Nanobody substitutions against an archaeal thiamine-binding protein domain-containing protein

Target sequence: MSVIIEFVIVPLGEISLSRYVAQVVKFLDKKGVKYTLTPMATIIEVPTLSEGLKIIEEAHELMFELGAKRVSTTIRIDDRRDKERKMEDKVKSVLEKVKEG

Starting nanobody, numbered sequentially along the chain: QVQLVESGGGLVQAGGSLRLSCAASGYTDDIFKIGWFRQAPGKEREGVAAMFNTIGLPLYADSVKGRFTISRDKGKNTVYLQMDSLKPEDTATYYCAARRFGSPARYYTQWGQGTQVTVSS

This is the structural model for those sequences.
Amino acid sequence: MSVIIEFVIVPLGEISLSRYVAQVVKFLDKKGVKYTLTPMATIIEVPTLSEGLKIIEEAHELMFELGAKRVSTTIRIDDRRDKERKMEDKVKSVLEKVKEG
Amino acid sequence: QVQLVESGGGLVQAGGSLRLSCAASGYTDDIFKIGWFRQAPGKEREGVAAMFNTIGLPLYADSVKGRFTISRDKGKNTVYLQMDSLKPEDTATYYCAARRFGSPARYYTQWGQGTQVTVSS
């Protein structure tokens, strides 16, 4: 089973959000975590909710280490246990329906 | 509980290198950050380098950037501090420390016994 988590981390007191996001994305790449960036959020696929929340809490704290004075983090969790799925499967299904239309 | 044991300290001439090791044992699932602190006689203890346990991202004090590298064994049970281009100012007792998930900011709950690093001119 896997969990899909969407999160947004917004540091206050720093203008360039992309600098903070780039450091987290580098780590996700190195760890082989499946992720997608959208204009609004980072989406990850993890084996367990606990693993996902640990990543997000560490990324939240990183913003303070890099100089943020206040951090706002929003998390949305899709934990479906009735059917195994991946975020790519959700996207593929929608894209296939668009192509057929 | 986590137990931390440092090794690798010693005497080295300025410009030389040392590699410190921190072996972690016990319950390590709850580690949030692990890293290295140092304390010279008459000075306050200061952070040197740290690594977030899950994302593995290193952080460095400005005074050691470009000279020190924190890394981890593939099994994640040993954290290393590679110290290059050592200066007399790096002389200190070096401590490995761990901060657990759920602890207050900057509160490291587990500390090793320390290993002495002495850098001579």

All structures and effects below are computed, and none has been confirmed by experiment.

Mutant 1. Predicted affinity for K33Y, T54H and I55M: a large decline from the reference (the best design so far, here the starting nanobody). In the reference, Lys33 in CDR1 forms a salt bridge with target Glu65. In CDR2, Thr54 hydrogen-bonds to target Glu58, and Ile55 packs against target Phe27, Ile55 and Glu58. The mutant has no reliable pose, and the loss of charge at 33 cannot be separated from the reshaping of CDR2.

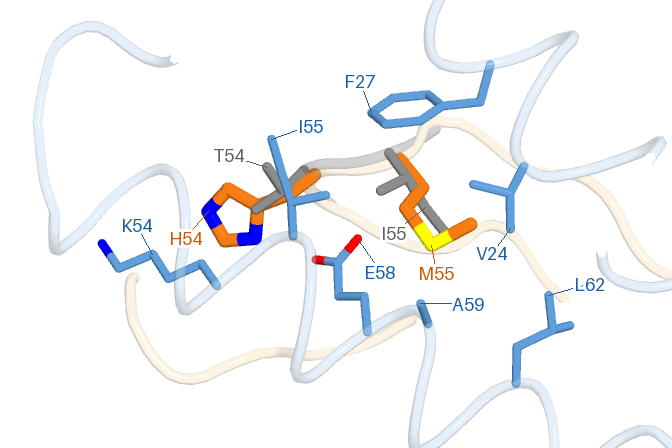
T54H and I55M near target Phe27, Lys54 and Glu58, with old side chains gray, new ones orange and target residues blue. In every panel, a dashed line is a polar contact in that particular model; some don't hold up in repeat predictions, and the text doesn't count them.

Mutant 2. I31M with I55R may render the binder far less potent than the reference at binding the target. Ile31 in CDR1 only grazes target Glu58, whereas the binder's Ile55 lies against a partly hydrophobic patch. A long, charged arginine plausibly fits there poorly, but the complex is too uncertain to assign blame.

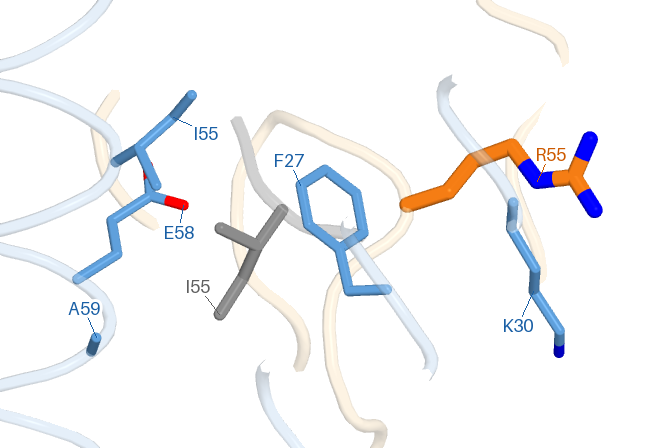
I55R laid onto the reference pose, near target Phe27, Lys30 and Glu58.

Mutant 3. Expected effect on affinity, T54G: detrimental. Thr54 rests against target Lys54 and hydrogen-bonds to target Glu58 through both side chain and backbone. Glycine removes the hydroxyl and may loosen the loop, either of which could explain why no dependable pose emerges.

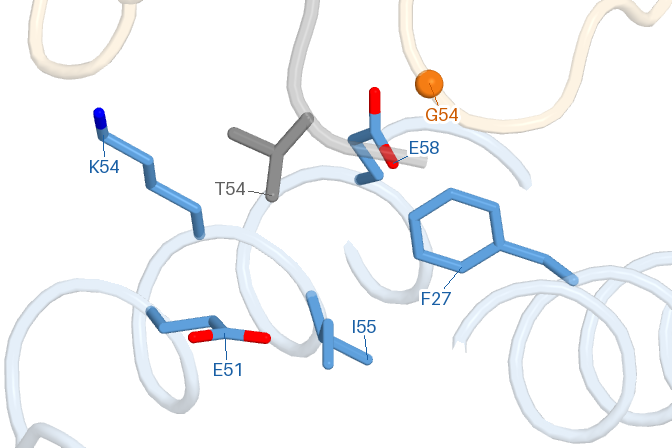
T54G near target Lys54 and Glu58.

Mutant 4. L57D, modelled against the target, gives a loss in affinity. Leu57 in CDR2 makes a hydrophobic contact with target Leu62. The mutant's placement is uncertain, but a carboxylate is costly to shield from water and probably a poor partner for that leucine.

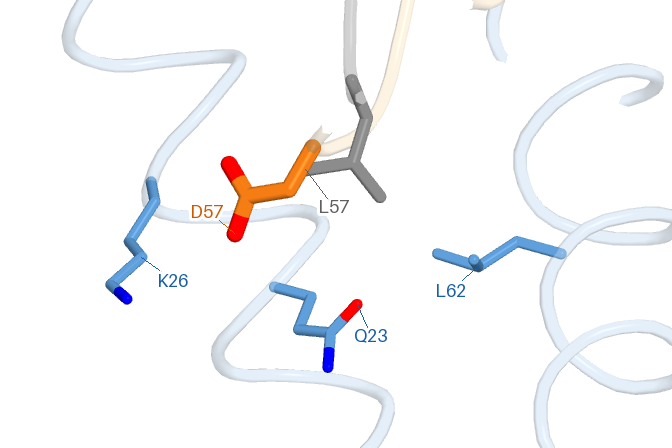
L57D laid onto the reference pose, near target Gln23, Lys26 and Leu62.

Mutant 5. Predicted affinity for T54S, I55N and L57F: an improvement, making this the new reference. Ser54 keeps a hydrogen bond to target Glu58 and adds one to Lys31. Asn55 gives up the isoleucine's contacts with target Ile55 and Glu58, hydrogen-bonding instead to the backbone of Phe27 and packing against Phe27 and Lys31. Phe57 retains target Leu62 and also reaches Lys26, Phe27 and Lys30, where a flat ring can suit both an aromatic neighbour and the hydrocarbon stems of lysines.

Elsewhere, the binder's Lys33 gains a salt bridge to target Glu61, and its Phe52 meets target Phe27. Framework Lys76 no longer sits near the like-charged target Lys31, while the binder's Asp29 loses a backbone hydrogen bond to target Lys54. CDR2 seems to settle differently as a whole, and no single substitution can be credited.

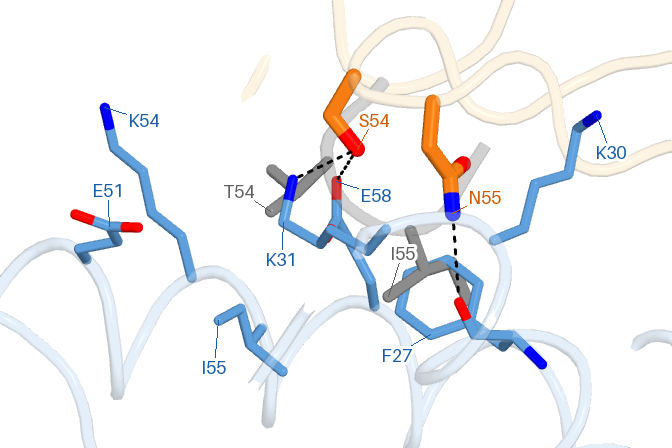
T54S and I55N near target Phe27, Lys31 and Glu58.

Mutant 6. F32R, S54I and N55Y together may make the binder much less potent. Phe32 in CDR1 lies against target Glu57, Glu58 and Glu61, so arginine might seem complementary, yet no credible pose results. The accompanying substitutions replace the small hydrogen-bonding Ser54 and Asn55 with bulkier residues, which could outweigh any favourable charge.

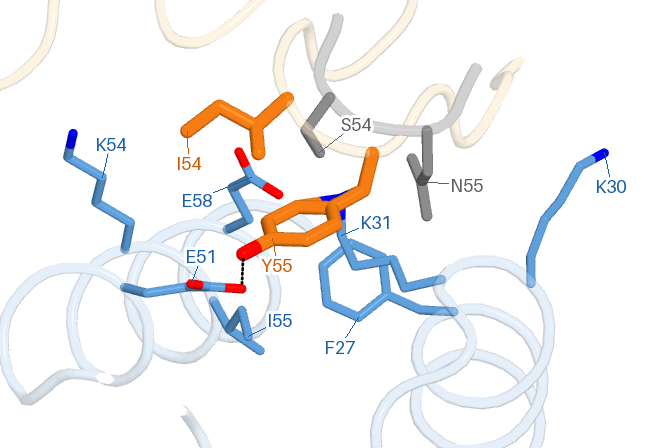
N55Y and S54I near target Phe27, Lys31 and Glu58.

Mutant 7. Expected effect on affinity, F57I: strongly detrimental. Phe57 spans target Lys26, Phe27, Lys30 and Leu62, and with isoleucine the binder cannot be placed reliably. Hydrophobicity alone appears insufficient, as a shorter, branched side chain probably cannot cover the same surface.

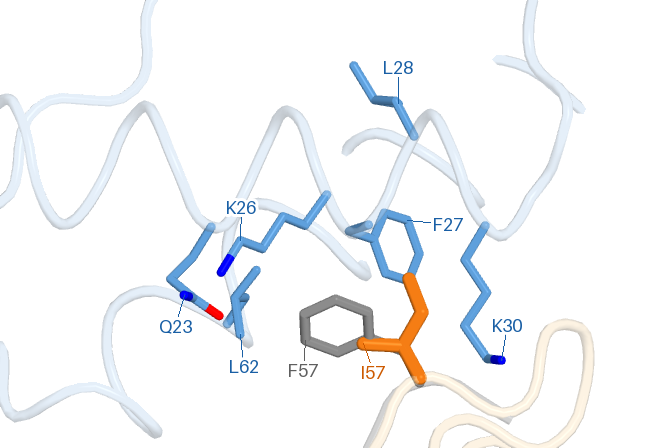
F57I laid onto the reference pose, near target Lys26, Phe27, Lys30 and Leu62.

Mutant 8. N55K, modelled against the target, gives a large loss in affinity. The amide that hydrogen-bonds to the backbone of target Phe27 is replaced by a longer, positive side chain close to target Lys30 and Lys31. Repulsion and loss of that bond are both plausible causes, though the mutant yields no trustworthy pose to check.

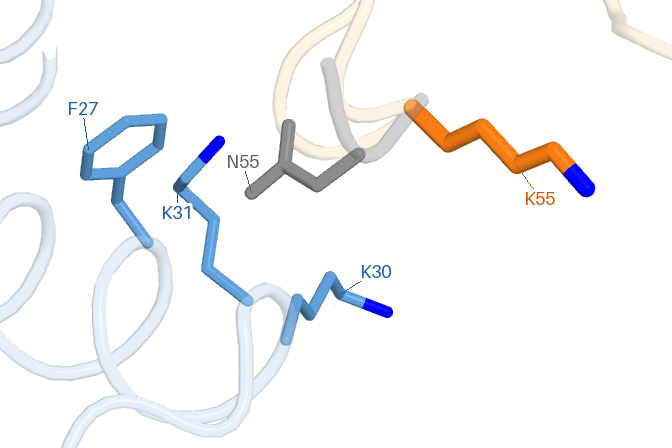
N55K near target Phe27, Lys30 and Lys31.

Mutant 9. Predicted affinity for N55Y and F57Y: a steep decline from the reference. Asn55 and Phe57 both contact target Phe27, and enlarging them together may crowd it. Tyrosine also lacks the short reach of the asparagine amide. The pose is unresolved, so the two effects remain entangled.

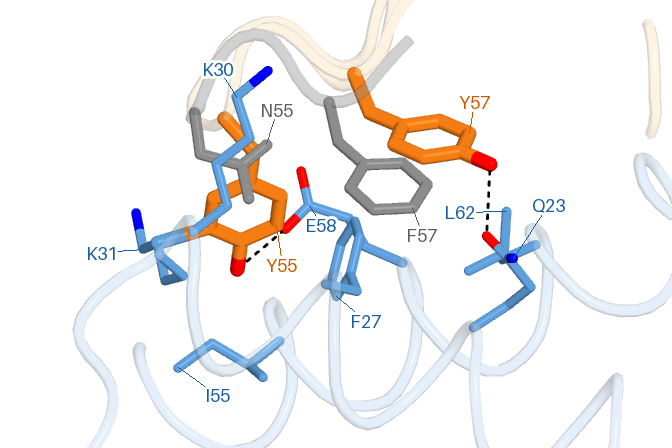
N55Y and F57Y near target Gln23, Phe27, Lys31 and Leu62.

Mutant 10. K33R, G56V and L59K may leave the binder far less potent. Lys33 bridges target Glu61 and Glu65, while in CDR2 Gly56 brushes target Lys30 and Leu59 packs against target Glu65. Arginine preserves the charge, but valine may restrict the loop and lysine replaces a hydrophobic contact. Without a convincing pose, any of them could be responsible.

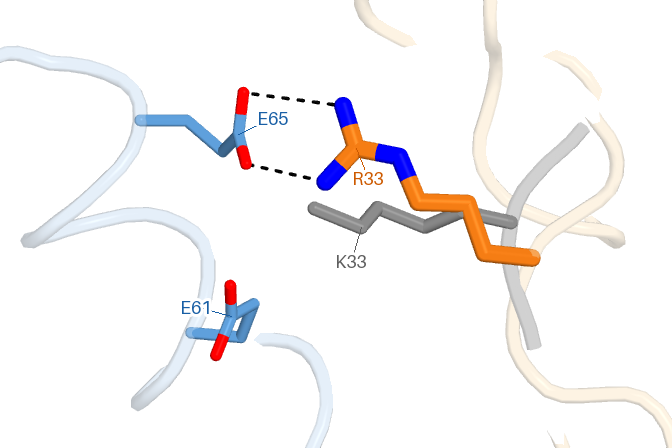
K33R near target Glu61 and Glu65.

Mutant 11. Expected effect on affinity, F32I with F57Y and L59Y: detrimental. Tyr57 hydrogen-bonds to target Gln23 and Tyr59 to target Glu65, and the binder's Arg99 gains a salt bridge to target Glu57. However, Ile32 misses target Glu61, Tyr57 loses the packing against target Lys26 and Lys30, and Ser54 loses its hydrogen bond to target Lys31. The new polar contacts apparently do not repay these losses.

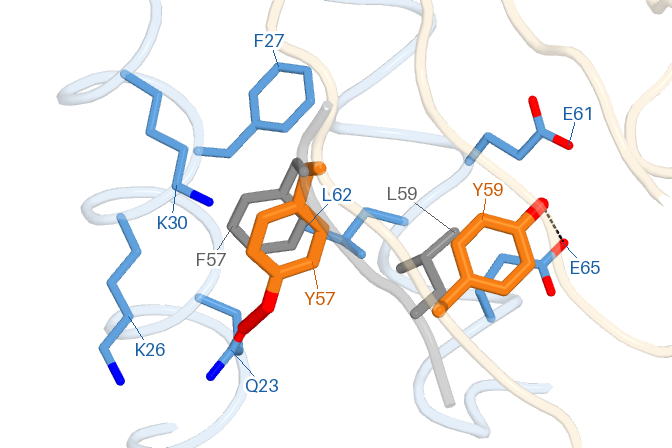
F57Y and L59Y near target Gln23, Phe27, Leu62 and Glu65.

Mutant 12. F32L with G56D, modelled against the target, gives a large gain in affinity and becomes the reference. Leu32 keeps target Glu57 and Glu61 but releases Glu58. Asp56, like the glycine, only skims target Lys30, so its charge may suit the nearby lysines but forms no steady salt bridge. In CDR3, Arg99 now packs against target Glu61 and the Gly102 backbone hydrogen-bonds to target Glu57. Target Leu62 is contacted by Leu59 in place of Phe57. The smaller residue at 32 may let CDR3 sit closer, although neither substitution is tested alone.

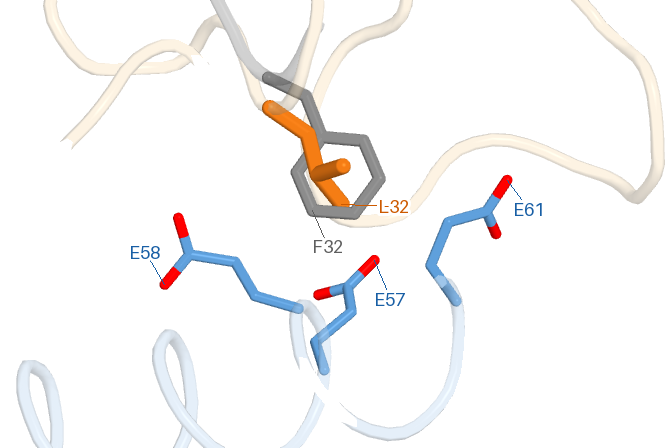
F32L near target Glu57, Glu58 and Glu61.

Mutant 13. Predicted affinity for Y107G: an improvement, and the mutant is carried forward as the reference. Neither tyrosine nor glycine at this CDR3 position touches the target steadily. The neighbouring Tyr108, however, gains a hydrogen bond to target Glu65, Phe52 also reaches Glu65, and Leu32 picks up target Glu58. The effect is presumably indirect, with the lost bulk or added flexibility letting the loop adjust.

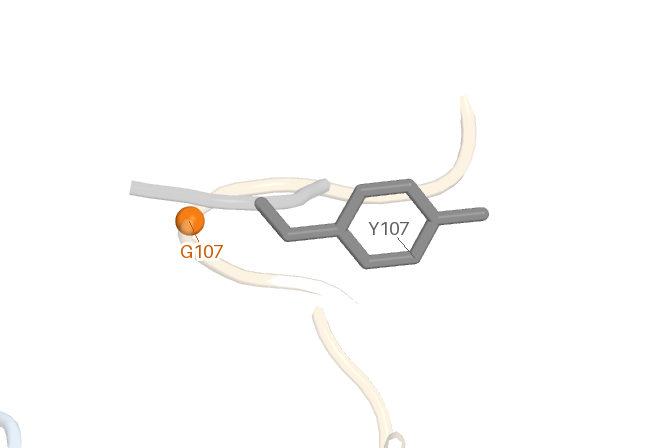
Y107G with the old binder laid onto the new pose and no target residue close enough to draw.

Mutant 14. N55I, D56G and F101Y may render the binder much less potent than the reference. Ile55 still touches target Phe27 but loses the hydrogen bond to its backbone and the packing against Lys30 and Lys31. Gly56 makes no steady contact. Tyr101 in CDR3 keeps the phenylalanine's contacts and adds a hydrogen bond to target Glu58. The binder also loses the salt bridge from its Asp30 to target Lys54, along with Lys33 packing on target Glu65 and Phe57 packing on target Lys26. The weakened CDR2 contacts are a likely cause.

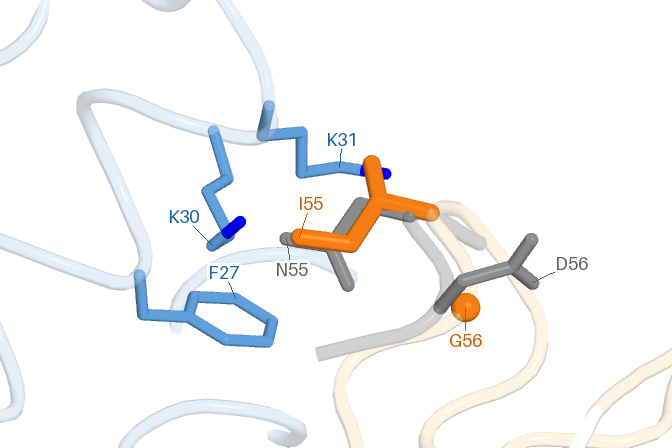
N55I and D56G near target Phe27, Lys30 and Lys31.

Mutant 15. Expected effect on affinity, L32I with F57Y: strongly detrimental. As in mutant 11, Ile32 misses target Glu61 and Tyr57 hydrogen-bonds to target Gln23, but here the ring keeps its packing and adds target Leu62. Branching next to the backbone at 32, or the cost of partly burying the hydroxyl at 57, may matter. The contacts alone do not explain so large a drop.

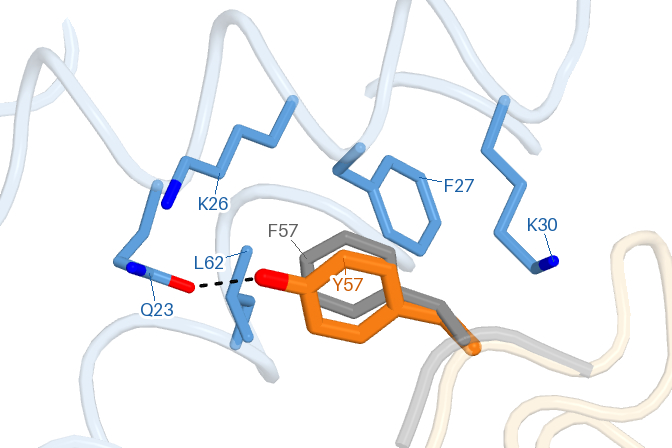
F57Y near target Gln23, Lys26, Phe27, Lys30 and Leu62.

Mutant 16. D29G with F101Y, modelled against the target, gives no appreciable change in affinity, so the reference stays. Position 29 in CDR1 has no steady contact before or after. Tyr101 adds its hydrogen bond to target Glu58, while the binder's Asp30 loses its salt bridge to target Lys54. These differences may be minor or may cancel.

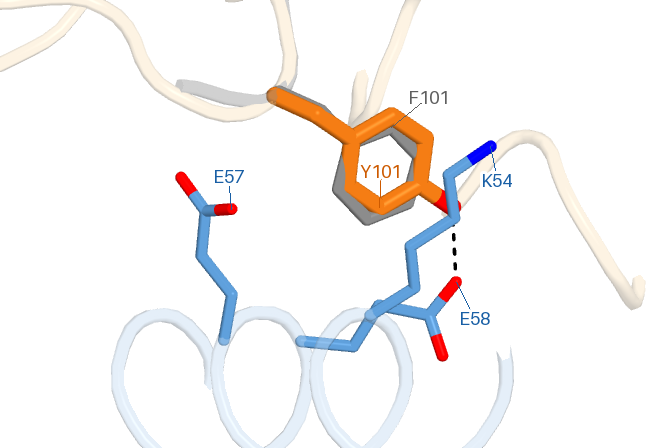
F101Y near target Lys54, Glu57 and Glu58.

Mutant 17. Predicted affinity for F101Y alone: no real departure from the reference. Either ring packs against target Lys54, Glu57 and Glu58. The tyrosine's hydrogen bond to Glu58 brings no evident benefit, perhaps because it merely replaces bonds to water. This suggests that the decline in mutant 14 comes from its CDR2 substitutions.

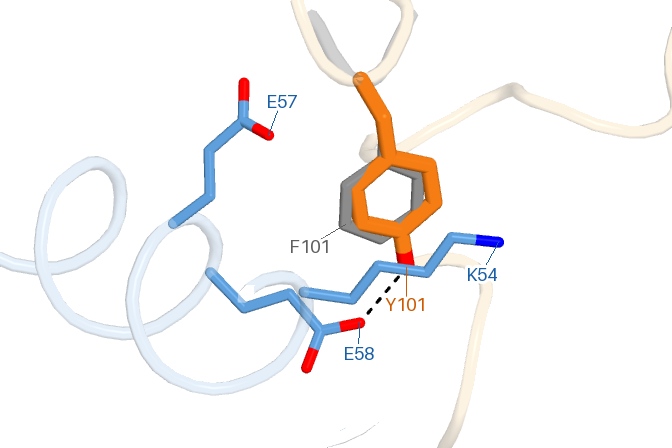
F101Y beside target Lys54, Glu57 and Glu58.

Mutant 18. F101Y with A105I may leave the binder about as potent as the reference, which is retained. Tyr101 behaves as before, and neither alanine nor isoleucine at 105 in CDR3 contacts the target steadily. The salt bridge between the binder's Asp30 and target Lys54 again disappears without evident cost, so it seems dispensable.

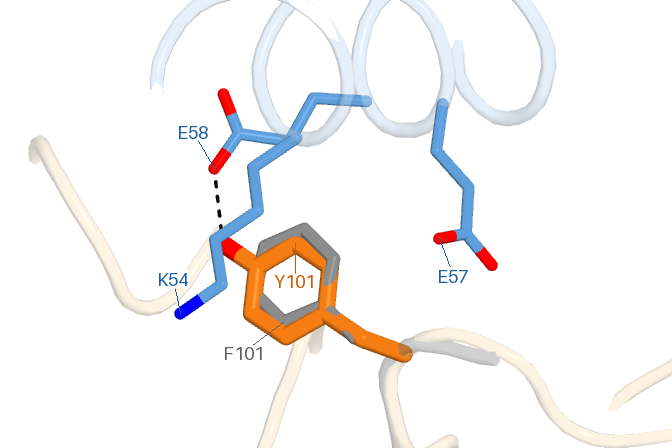
F101Y with target Lys54, Glu57 and Glu58 drawn.

Mutant 19. Expected effect on affinity, F52L with R100K and G102V: strongly detrimental. Phe52 in CDR2 is central, touching target Phe27, Glu58, Glu61, Leu62 and Glu65. Arg100 only grazes target Glu57, to which the Gly102 backbone hydrogen-bonds. Leucine may underfill the central site and valine may distort CDR3, but no reliable pose is available to distinguish these explanations.

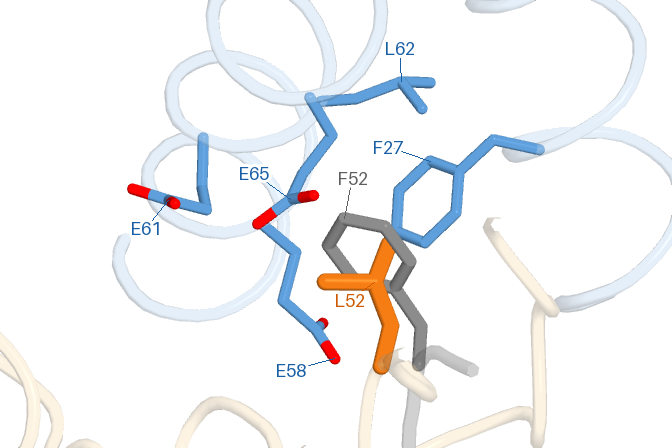
F52L near target Phe27, Glu58, Glu61, Leu62 and Glu65.

The best design overall is mutant 13, which carries F32L, T54S, I55N, G56D, L57F and Y107G. It has a confidently modelled interface and is predicted to bind far better than the starting nanobody.

Final sequence: QVQLVESGGGLVQAGGSLRLSCAASGYTDDILKIGWFRQAPGKEREGVAAMFNSNDFPLYADSVKGRFTISRDKGKNTVYLQMDSLKPEDTATYYCAARRFGSPARGYTQWGQGTQVTVSS

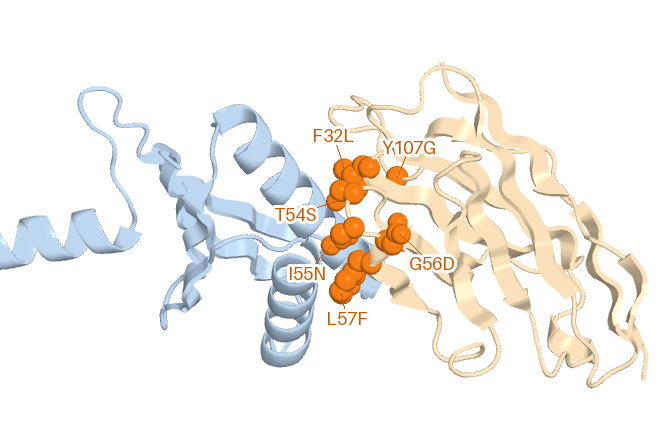
The final complex, with the target pale blue, the binder pale orange and side chains that differ from the start as orange spheres.

The predictions favor a binder that covers two adjoining helical patches. For the target's Lys26, Phe27, Lys30 and Lys31, they favor a small hydroxyl residue at binder position 54, asparagine at 55 to reach the target backbone, and phenylalanine at 57. For the acidic stretch of target Glu57, Glu58, Glu61 and Glu65, the preferred design supplies positive charge from Lys33 and Arg99, packing from Leu32 and either phenylalanine or tyrosine at 101, and hydrogen bonds from Tyr108 and the Gly102 backbone. The binder's Phe52 spans both patches, with Leu59 beside it on target Leu62. Glycine at 107 helps without direct contact, and Asp56 is favored only as part of a pair with Leu32.

The clearest substitutions to avoid are glycine at 54, lysine at 55, and aspartate or isoleucine at 57. Bulky residues at 54 and 55, isoleucine at 32 and tyrosine at 57 also fare poorly, though only tested in combinations. An extra hydrogen bond is not in itself predicted to help, least of all when existing packing is lost along the way.